# Single replacements in a minibinder against O-acetylhomoserine aminocarboxypropyltransferase

The starting design was a 90-residue minibinder directed at a portion of bacterial O-acetylhomoserine aminocarboxypropyltransferase.

Target: MPKGQGAILTFGLKGGVEAGKKLIHSVELFSHLANVGDSKSLIIHPASTTHQQLTEEDQLAAGVTPGMIRLSIGTEAIEDILEDLGQAIGKSQE

Starting design: SLRRFRLILMEGLRNVLIAFRAAVRAKGPKERKRKMFRLVRAMRRMRRDVKREDPSAEVSFETRVVDDDGKILEAKSIEELEEVAKKLDQ

Modelled complex:
Amino acid sequence: MPKGQGAILTFGLKGGVEAGKKLIHSVELFSHLANVGDSKSLIIHPASTTHQQLTEEDQLAAGVTPGMIRLSIGTEAIEDILEDLGQAIGKSQE
Amino acid sequence: SLRRFRLILMEGLRNVLIAFRAAVRAKGPKERKRKMFRLVRAMRRMRRDVKREDPSAEVSFETRVVDDDGKILEAKSIEELEEVAKKLDQ
Repeated sequence: MPKGQGAILTFGLKGGVEAGKKLIHSVELFSHLANVGDSKSLIIHPASTTHQQLTEEDQLAAGVTPGMIRLSIGTEAIEDILEDLGQAIGKSQE
Repeated sequence: SLRRFRLILMEGLRNVLIAFRAAVRAKGPKERKRKMFRLVRAMRRMRRDVKREDPSAEVSFETRVVDDDGKILEAKSIEELEEVAKKLDQ
């Protein structure tokens, strides 16, 4: 893996914490683990994982909104990434 | 509508990912500069389109590209990425 290459994208889903949890449990291509050192794409819903123990007030102070999603894009085919995100985002908004 | 929001989000993601891959795969500073400016434009468009559909939405980007010499080109915002791109091939 070329070390340090990647695009990190943060965006907010409508539907708060529940939509975010649904999204990360619906993806199939993305890894949930923050320590992936290879070229694998990663997805995190901070409010329910990395920042779960903080109160909502402390999450907001740390810049974490309820529907916030953080992606790290690896080297997979773009069409595969988009297909997985599209189906997972769709499920999160049902 | 939620369907419209999803379509706008996915179209923005598509354009950003295509532009990002082109910037990663670029050969030499002149091509990389062009590809990074295209990436900046795609990111701005996505931020604008998403925020127009949902004014409460936040979209942010952090970018890291490794150039031909192994140097890390990184930016913590769209604006910083544009500044990084301006300095390429100088």

The binder's first helix lay across a largely hydrophobic target surface that included Leu9, Phe11, Ile78, Leu82 and Ile89. Its first strand paired with the target strand running from Gly6 to Gly12. All structures and outcomes were computed, and none was measured experimentally. Each round was compared with the parent sequence, the best design up to that point.

## 1. Valine 59 to arginine

Carrying valine 59 to arginine, the modelled complex appeared about as stable as the parent. The binder's loop valine had only grazed target Leu9, Phe11 and the intervening Thr10, and arginine made no lasting contact, suggesting that this side chain contributed little. The parent was kept.

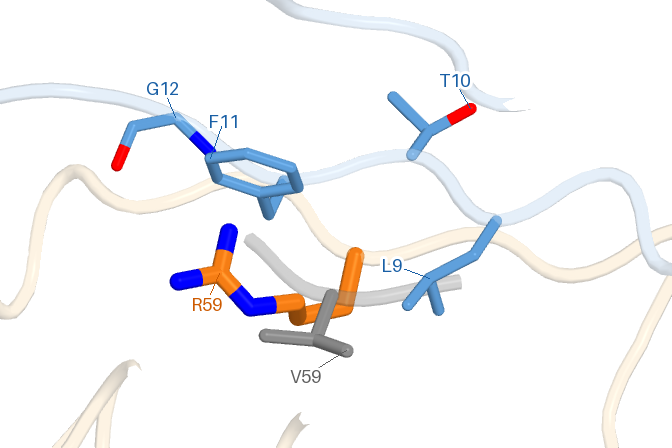
Valine 59 to arginine beside target Leu9 to Gly12, with the old side chain gray, the new one orange and target residues blue. Each close-up shows one of several predicted models, with close polar atoms joined by dashes; a bond that most other predictions lack is treated as absent in the text.

## 2. Methionine 10 to leucine

Here methionine 10 to leucine raised predicted binding. Both side chains, on the binder's first helix, rested against target Leu82, Leu85 and Gly86, while binder Leu13 newly reached target Leu82. The less flexible leucine may have seated the helix better on this hydrophobic patch. This design became the parent sequence.

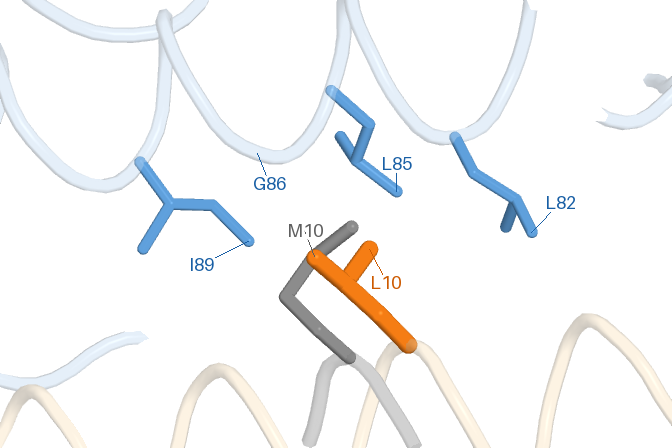
Methionine 10 to leucine with target Leu82, Leu85, Gly86 and Ile89.

## 3. Leucine 10 to isoleucine

Within the binder, changing leucine 10 to isoleucine decreased predicted affinity. Isoleucine retained target Leu85 and Gly86 but lost Leu82. It branches closer to the backbone than leucine or methionine, so shape probably mattered as well as hydrophobicity. Leucine was retained.

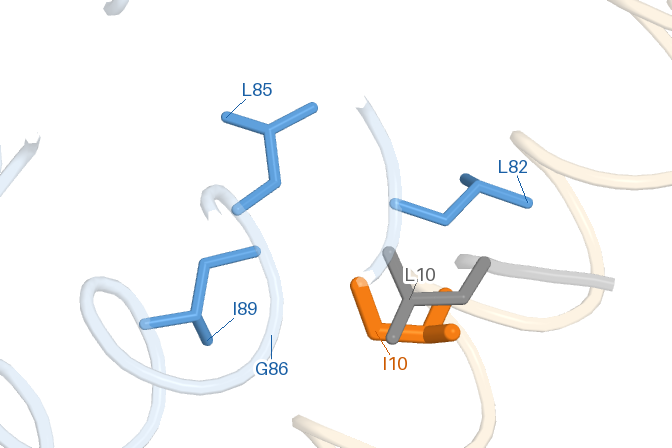
Leucine 10 to isoleucine with target Leu82, Leu85, Gly86 and Ile89.

## 4. Phenylalanine 61 to glycine

With phenylalanine 61 to glycine, the modelled complex appeared less stable than the parent. The ring had extended from the binder's first strand onto target Leu9, whereas glycine merely brushed Ile8. Lost hydrophobic contact and a more flexible strand were both plausible causes. The replacement was dropped.

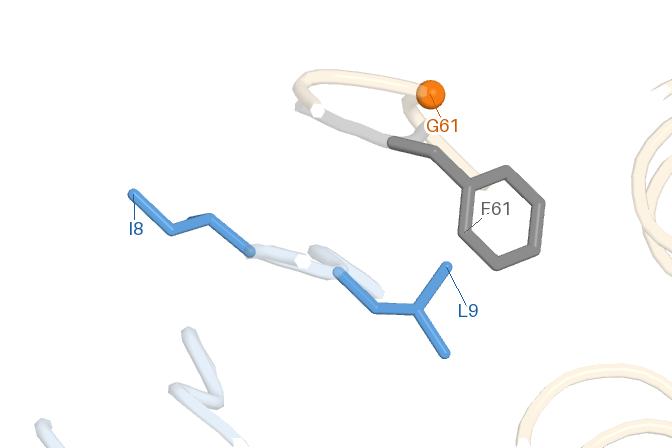
Phenylalanine 61 to glycine with target Ile8 and Leu9.

## 5. Glutamate 62 to threonine

Replacing glutamate 62 with threonine lowered predicted binding. This strand position kept its backbone hydrogen bond to target Ile8 but lost its salt bridge to Arg70, and binder Arg64 and Val66 lost backbone hydrogen bonds to the target. Threonine's new packing against Ile8 apparently did not compensate, and glutamate stayed.

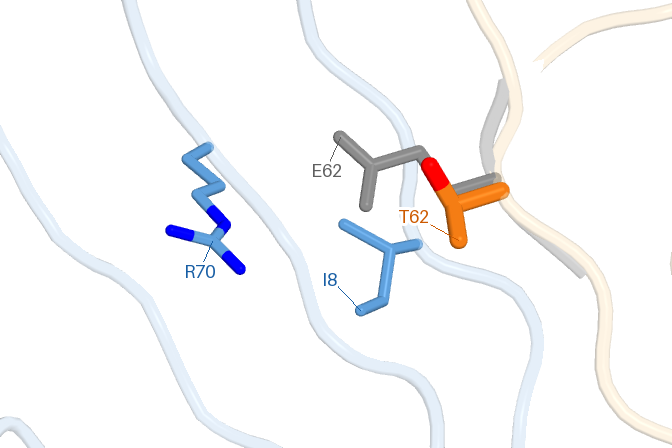
Glutamate 62 to threonine with target Ile8 and Arg70.

## 6. Glutamate 62 to alanine

The change of glutamate 62 to alanine decreased the binder's computed affinity. The backbone bond to target Ile8 again survived, and this time so did those further along the strand. That left the missing salt bridge to target Arg70 as the likely shared cause. The parent was unchanged.

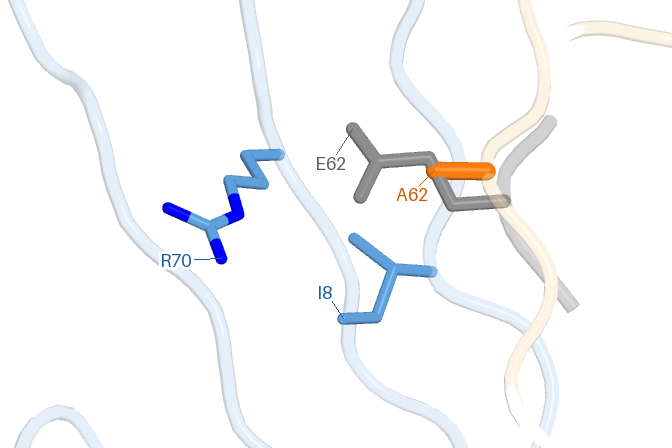
Glutamate 62 to alanine with target Ile8 and Arg70.

## 7. Arginine 6 to tryptophan

Carrying arginine 6 to tryptophan, the complex was predicted to be less stable than the parent. From the first helix, arginine had hydrogen-bonded to the backbone of target Gly86 and lain against Ile89. Tryptophan gave up that bond and touched target Phe11, Leu13, Ile89 and Gln93. Binder Leu10 lost target Leu82 and Gly86, suggesting that the bulky ring disturbed the helix's fit. Arginine was kept.

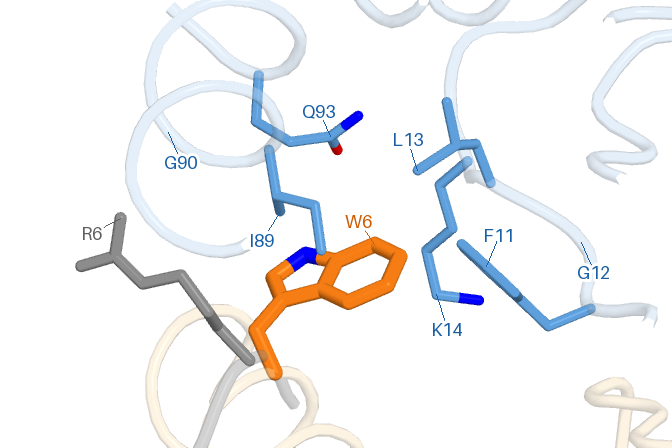
Arginine 6 to tryptophan with target Phe11 to Lys14, Ile89, Gly90 and Gln93.

## 8. Valine 66 to tyrosine

Here valine 66 to tyrosine kept predicted binding about steady. This position on the binder's first strand preserved its packing and backbone hydrogen bond with target Gln5, and the ring also reached Lys3 and Gly4. Covering more of this polar loop seemed to add little, and the parent stood.

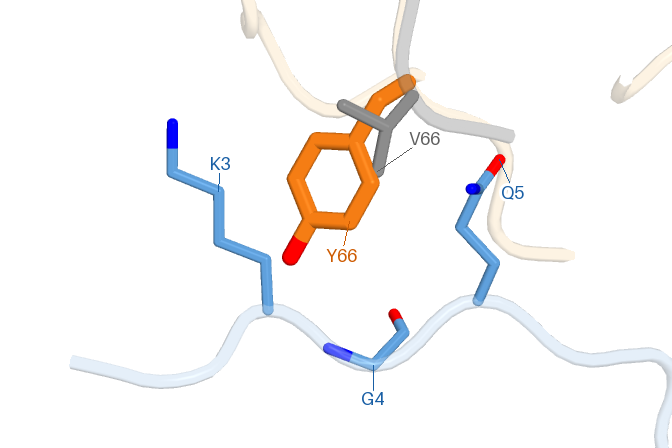
Valine 66 to tyrosine with target Lys3, Gly4 and Gln5.

## 9. Valine 24 to isoleucine

Within the binder, changing valine 24 to isoleucine did not appreciably alter predicted affinity. Both side chains reached from the first helix to target Gln5, and the extra carbon found no new partner. The replacement was not adopted.

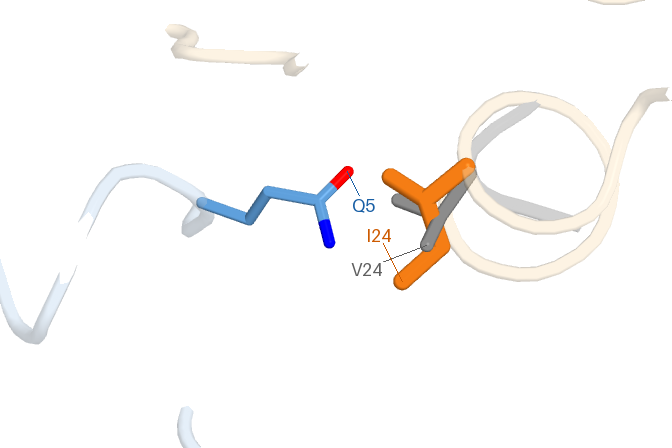
Valine 24 to isoleucine with target Gln5.

## 10. Glutamate 58 to lysine

With glutamate 58 to lysine, the modelled complex appeared more stable than the parent. The binder's loop glutamate had shared a backbone hydrogen bond with target Gly12, whereas lysine only skimmed Thr10, Phe11 and Gly12. The contacts did not explain the gain, although the charge reversal may have acted indirectly. This design, which retained Leu10, became the parent sequence.

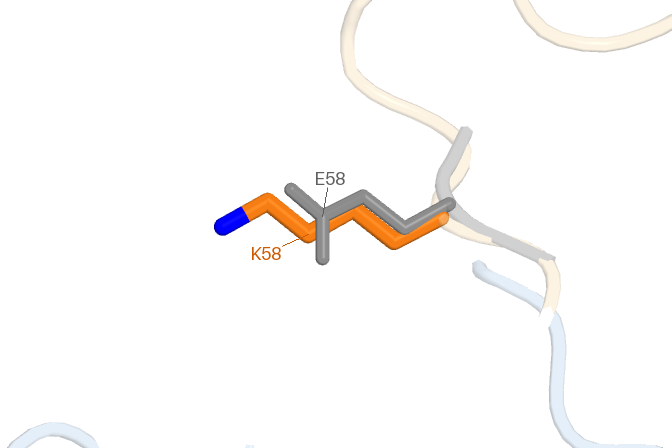
Glutamate 58 to lysine, with no target residue near enough to be drawn.

## 11. Arginine 21 to asparagine

Replacing arginine 21 with asparagine sharply lowered predicted binding. Arginine had reached from the first helix to hydrogen-bond with the backbone of target Gly74 and Glu76, while lying along Thr75 and Ile78. The shorter asparagine kept only Ile78, and binder Leu10 lost target Leu82 and Leu85. Arginine had probably anchored the helix, and it was retained.

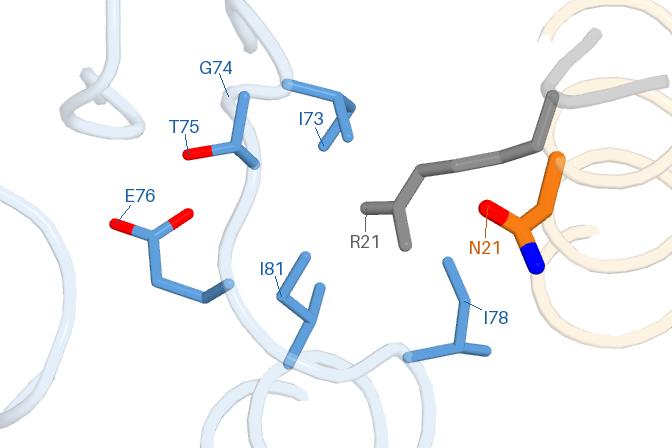
Arginine 21 to asparagine with target Ile73 to Glu76, Ile78 and Ile81.

## 12. Valine 66 to glutamate

The change of valine 66 to glutamate left the binder's computed affinity about the same. Valine's packing and backbone bond with target Gln5 gave way to glancing contact with Lys3 and Gln5, and no salt bridge formed. This edge of the interface seemed to contribute little, and valine stayed.

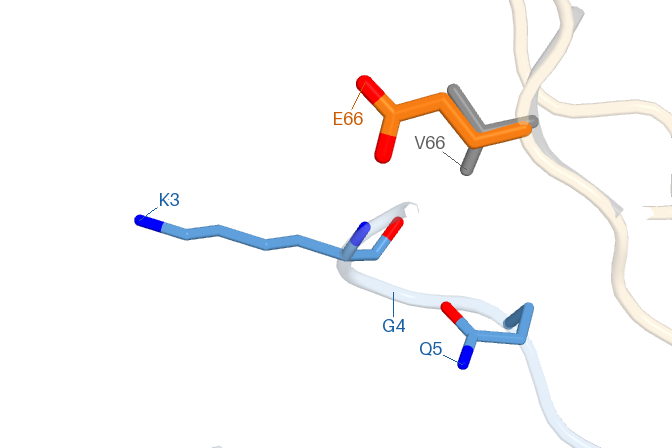
Valine 66 to glutamate with target Lys3, Gly4 and Gln5.

## 13. Alanine 57 to tyrosine

Carrying alanine 57 to tyrosine, the modelled complex appeared far less stable than the parent. The binder's loop alanine had scarcely met target Gly12. Tyrosine pressed against target Gly12, Leu13 and Lys14 and hydrogen-bonded to the Lys14 backbone, while binder Asp54 gained a salt bridge to that lysine. These additions did not explain the decline, though fitting the large ring may have strained the loop. The replacement was discarded.

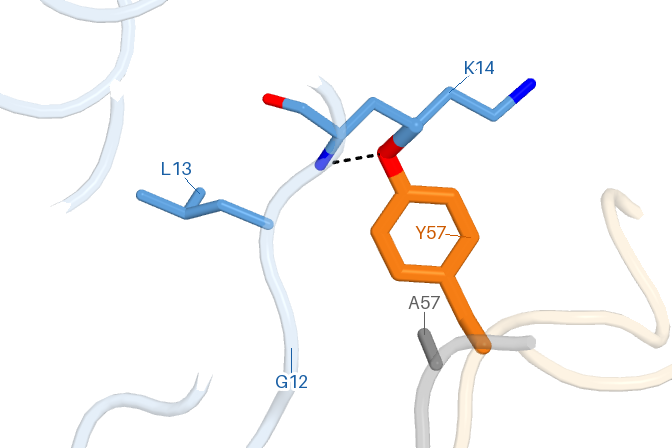
Alanine 57 to tyrosine with target Gly12, Leu13 and Lys14.

## 14. Glutamate 62 to methionine

Here glutamate 62 to methionine lowered predicted binding, despite new hydrogen bonds from binder Lys58 and Ser60 to the target strand. Methionine kept the backbone bond to target Ile8 and offered length, but no charge to pair with Arg70. As with threonine and alanine, the lost salt bridge was the likely cause. The parent was kept.

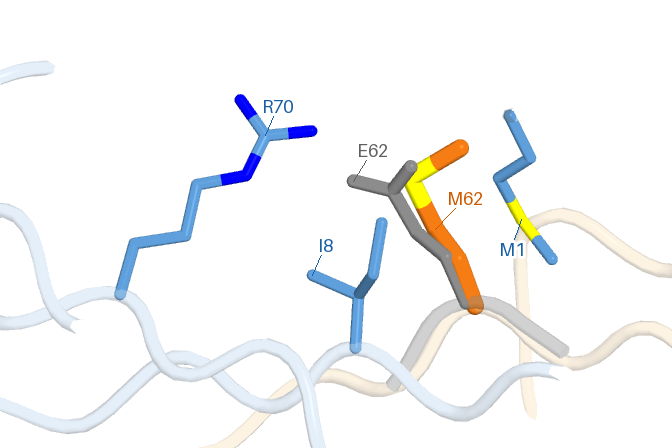
Glutamate 62 to methionine with target Met1, Ile8 and Arg70.

## 15. Valine 66 to isoleucine

Within the binder, changing valine 66 to isoleucine had little effect on predicted affinity. Isoleucine preserved the interactions with target Gln5 and added contact with Gly4, again pointing to a tolerant position. Valine remained.

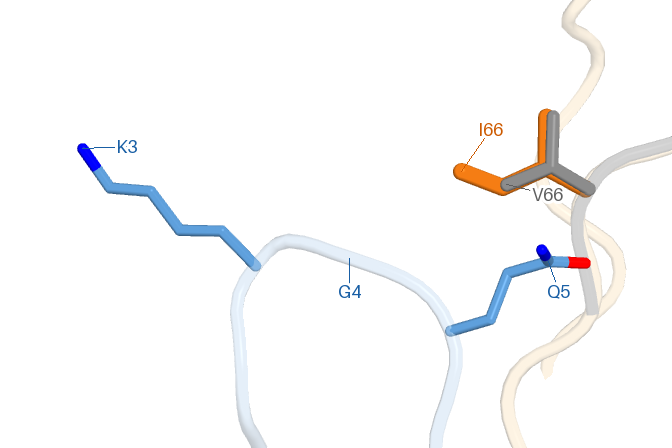
Valine 66 to isoleucine with target Lys3, Gly4 and Gln5.

## 16. Isoleucine 72 to valine

With isoleucine 72 to valine, the modelled complex appeared about as stable as the parent. Neither side chain, on the binder's second strand, made persistent contact with the target, which probably explained the indifference. The parent stood.

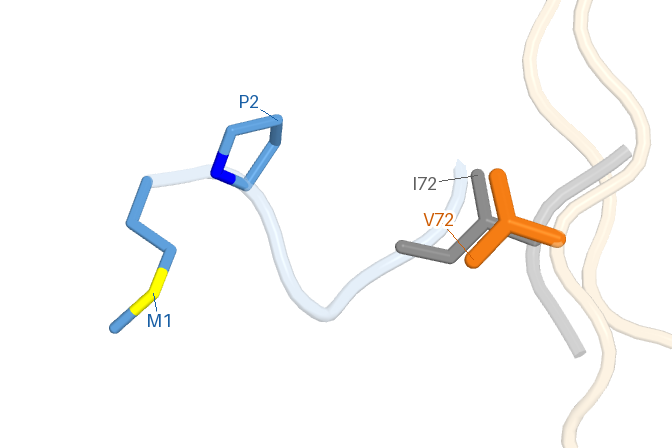
Isoleucine 72 to valine with target Met1 and Pro2.

## Final design and the target's preferences

The best design combined methionine 10 to leucine with glutamate 58 to lysine. Its interface was modelled with confidence, and it was predicted to bind far better than the starting design.

Final design: SLRRFRLILLEGLRNVLIAFRAAVRAKGPKERKRKMFRLVRAMRRMRRDVKREDPSAKVSFETRVVDDDGKILEAKSIEELEEVAKKLDQ

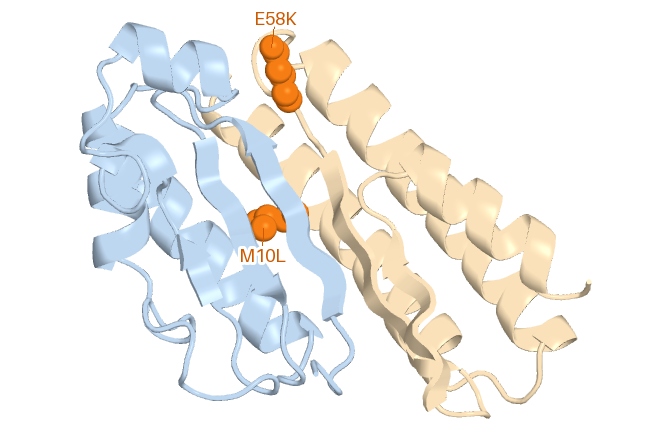
The final complex, with the target pale blue, the binder pale orange and the side chains that differ from the start as orange spheres.

The predictions favored a hydrophobic helix face held in place by polar contacts. At binder position 10, leucine suited target Leu82 and Leu85 better than methionine or isoleucine. Arginine was preferred at positions 21 and 6, where it could hydrogen-bond to the target backbone, at Gly74 and Glu76 and at Gly86 respectively. Binder Leu9, Leu13, Leu17 and Phe20 completed the face, and Arg14 paired with target Glu79, but these were not varied.

Along the paired strand, the models favored phenylalanine over glycine at binder position 61, against target Leu9, and a negative charge at 62, opposite target Arg70. Lysine was preferred at 58 for unclear reasons, while positions 24, 59, 66 and 72 tolerated the replacements tried. The predictions argued against shortening binder Arg21, neutralizing Glu62, stripping the side chain from Phe61, or placing bulky aromatic rings at positions 6 and 57, even where those rings touched more of the target.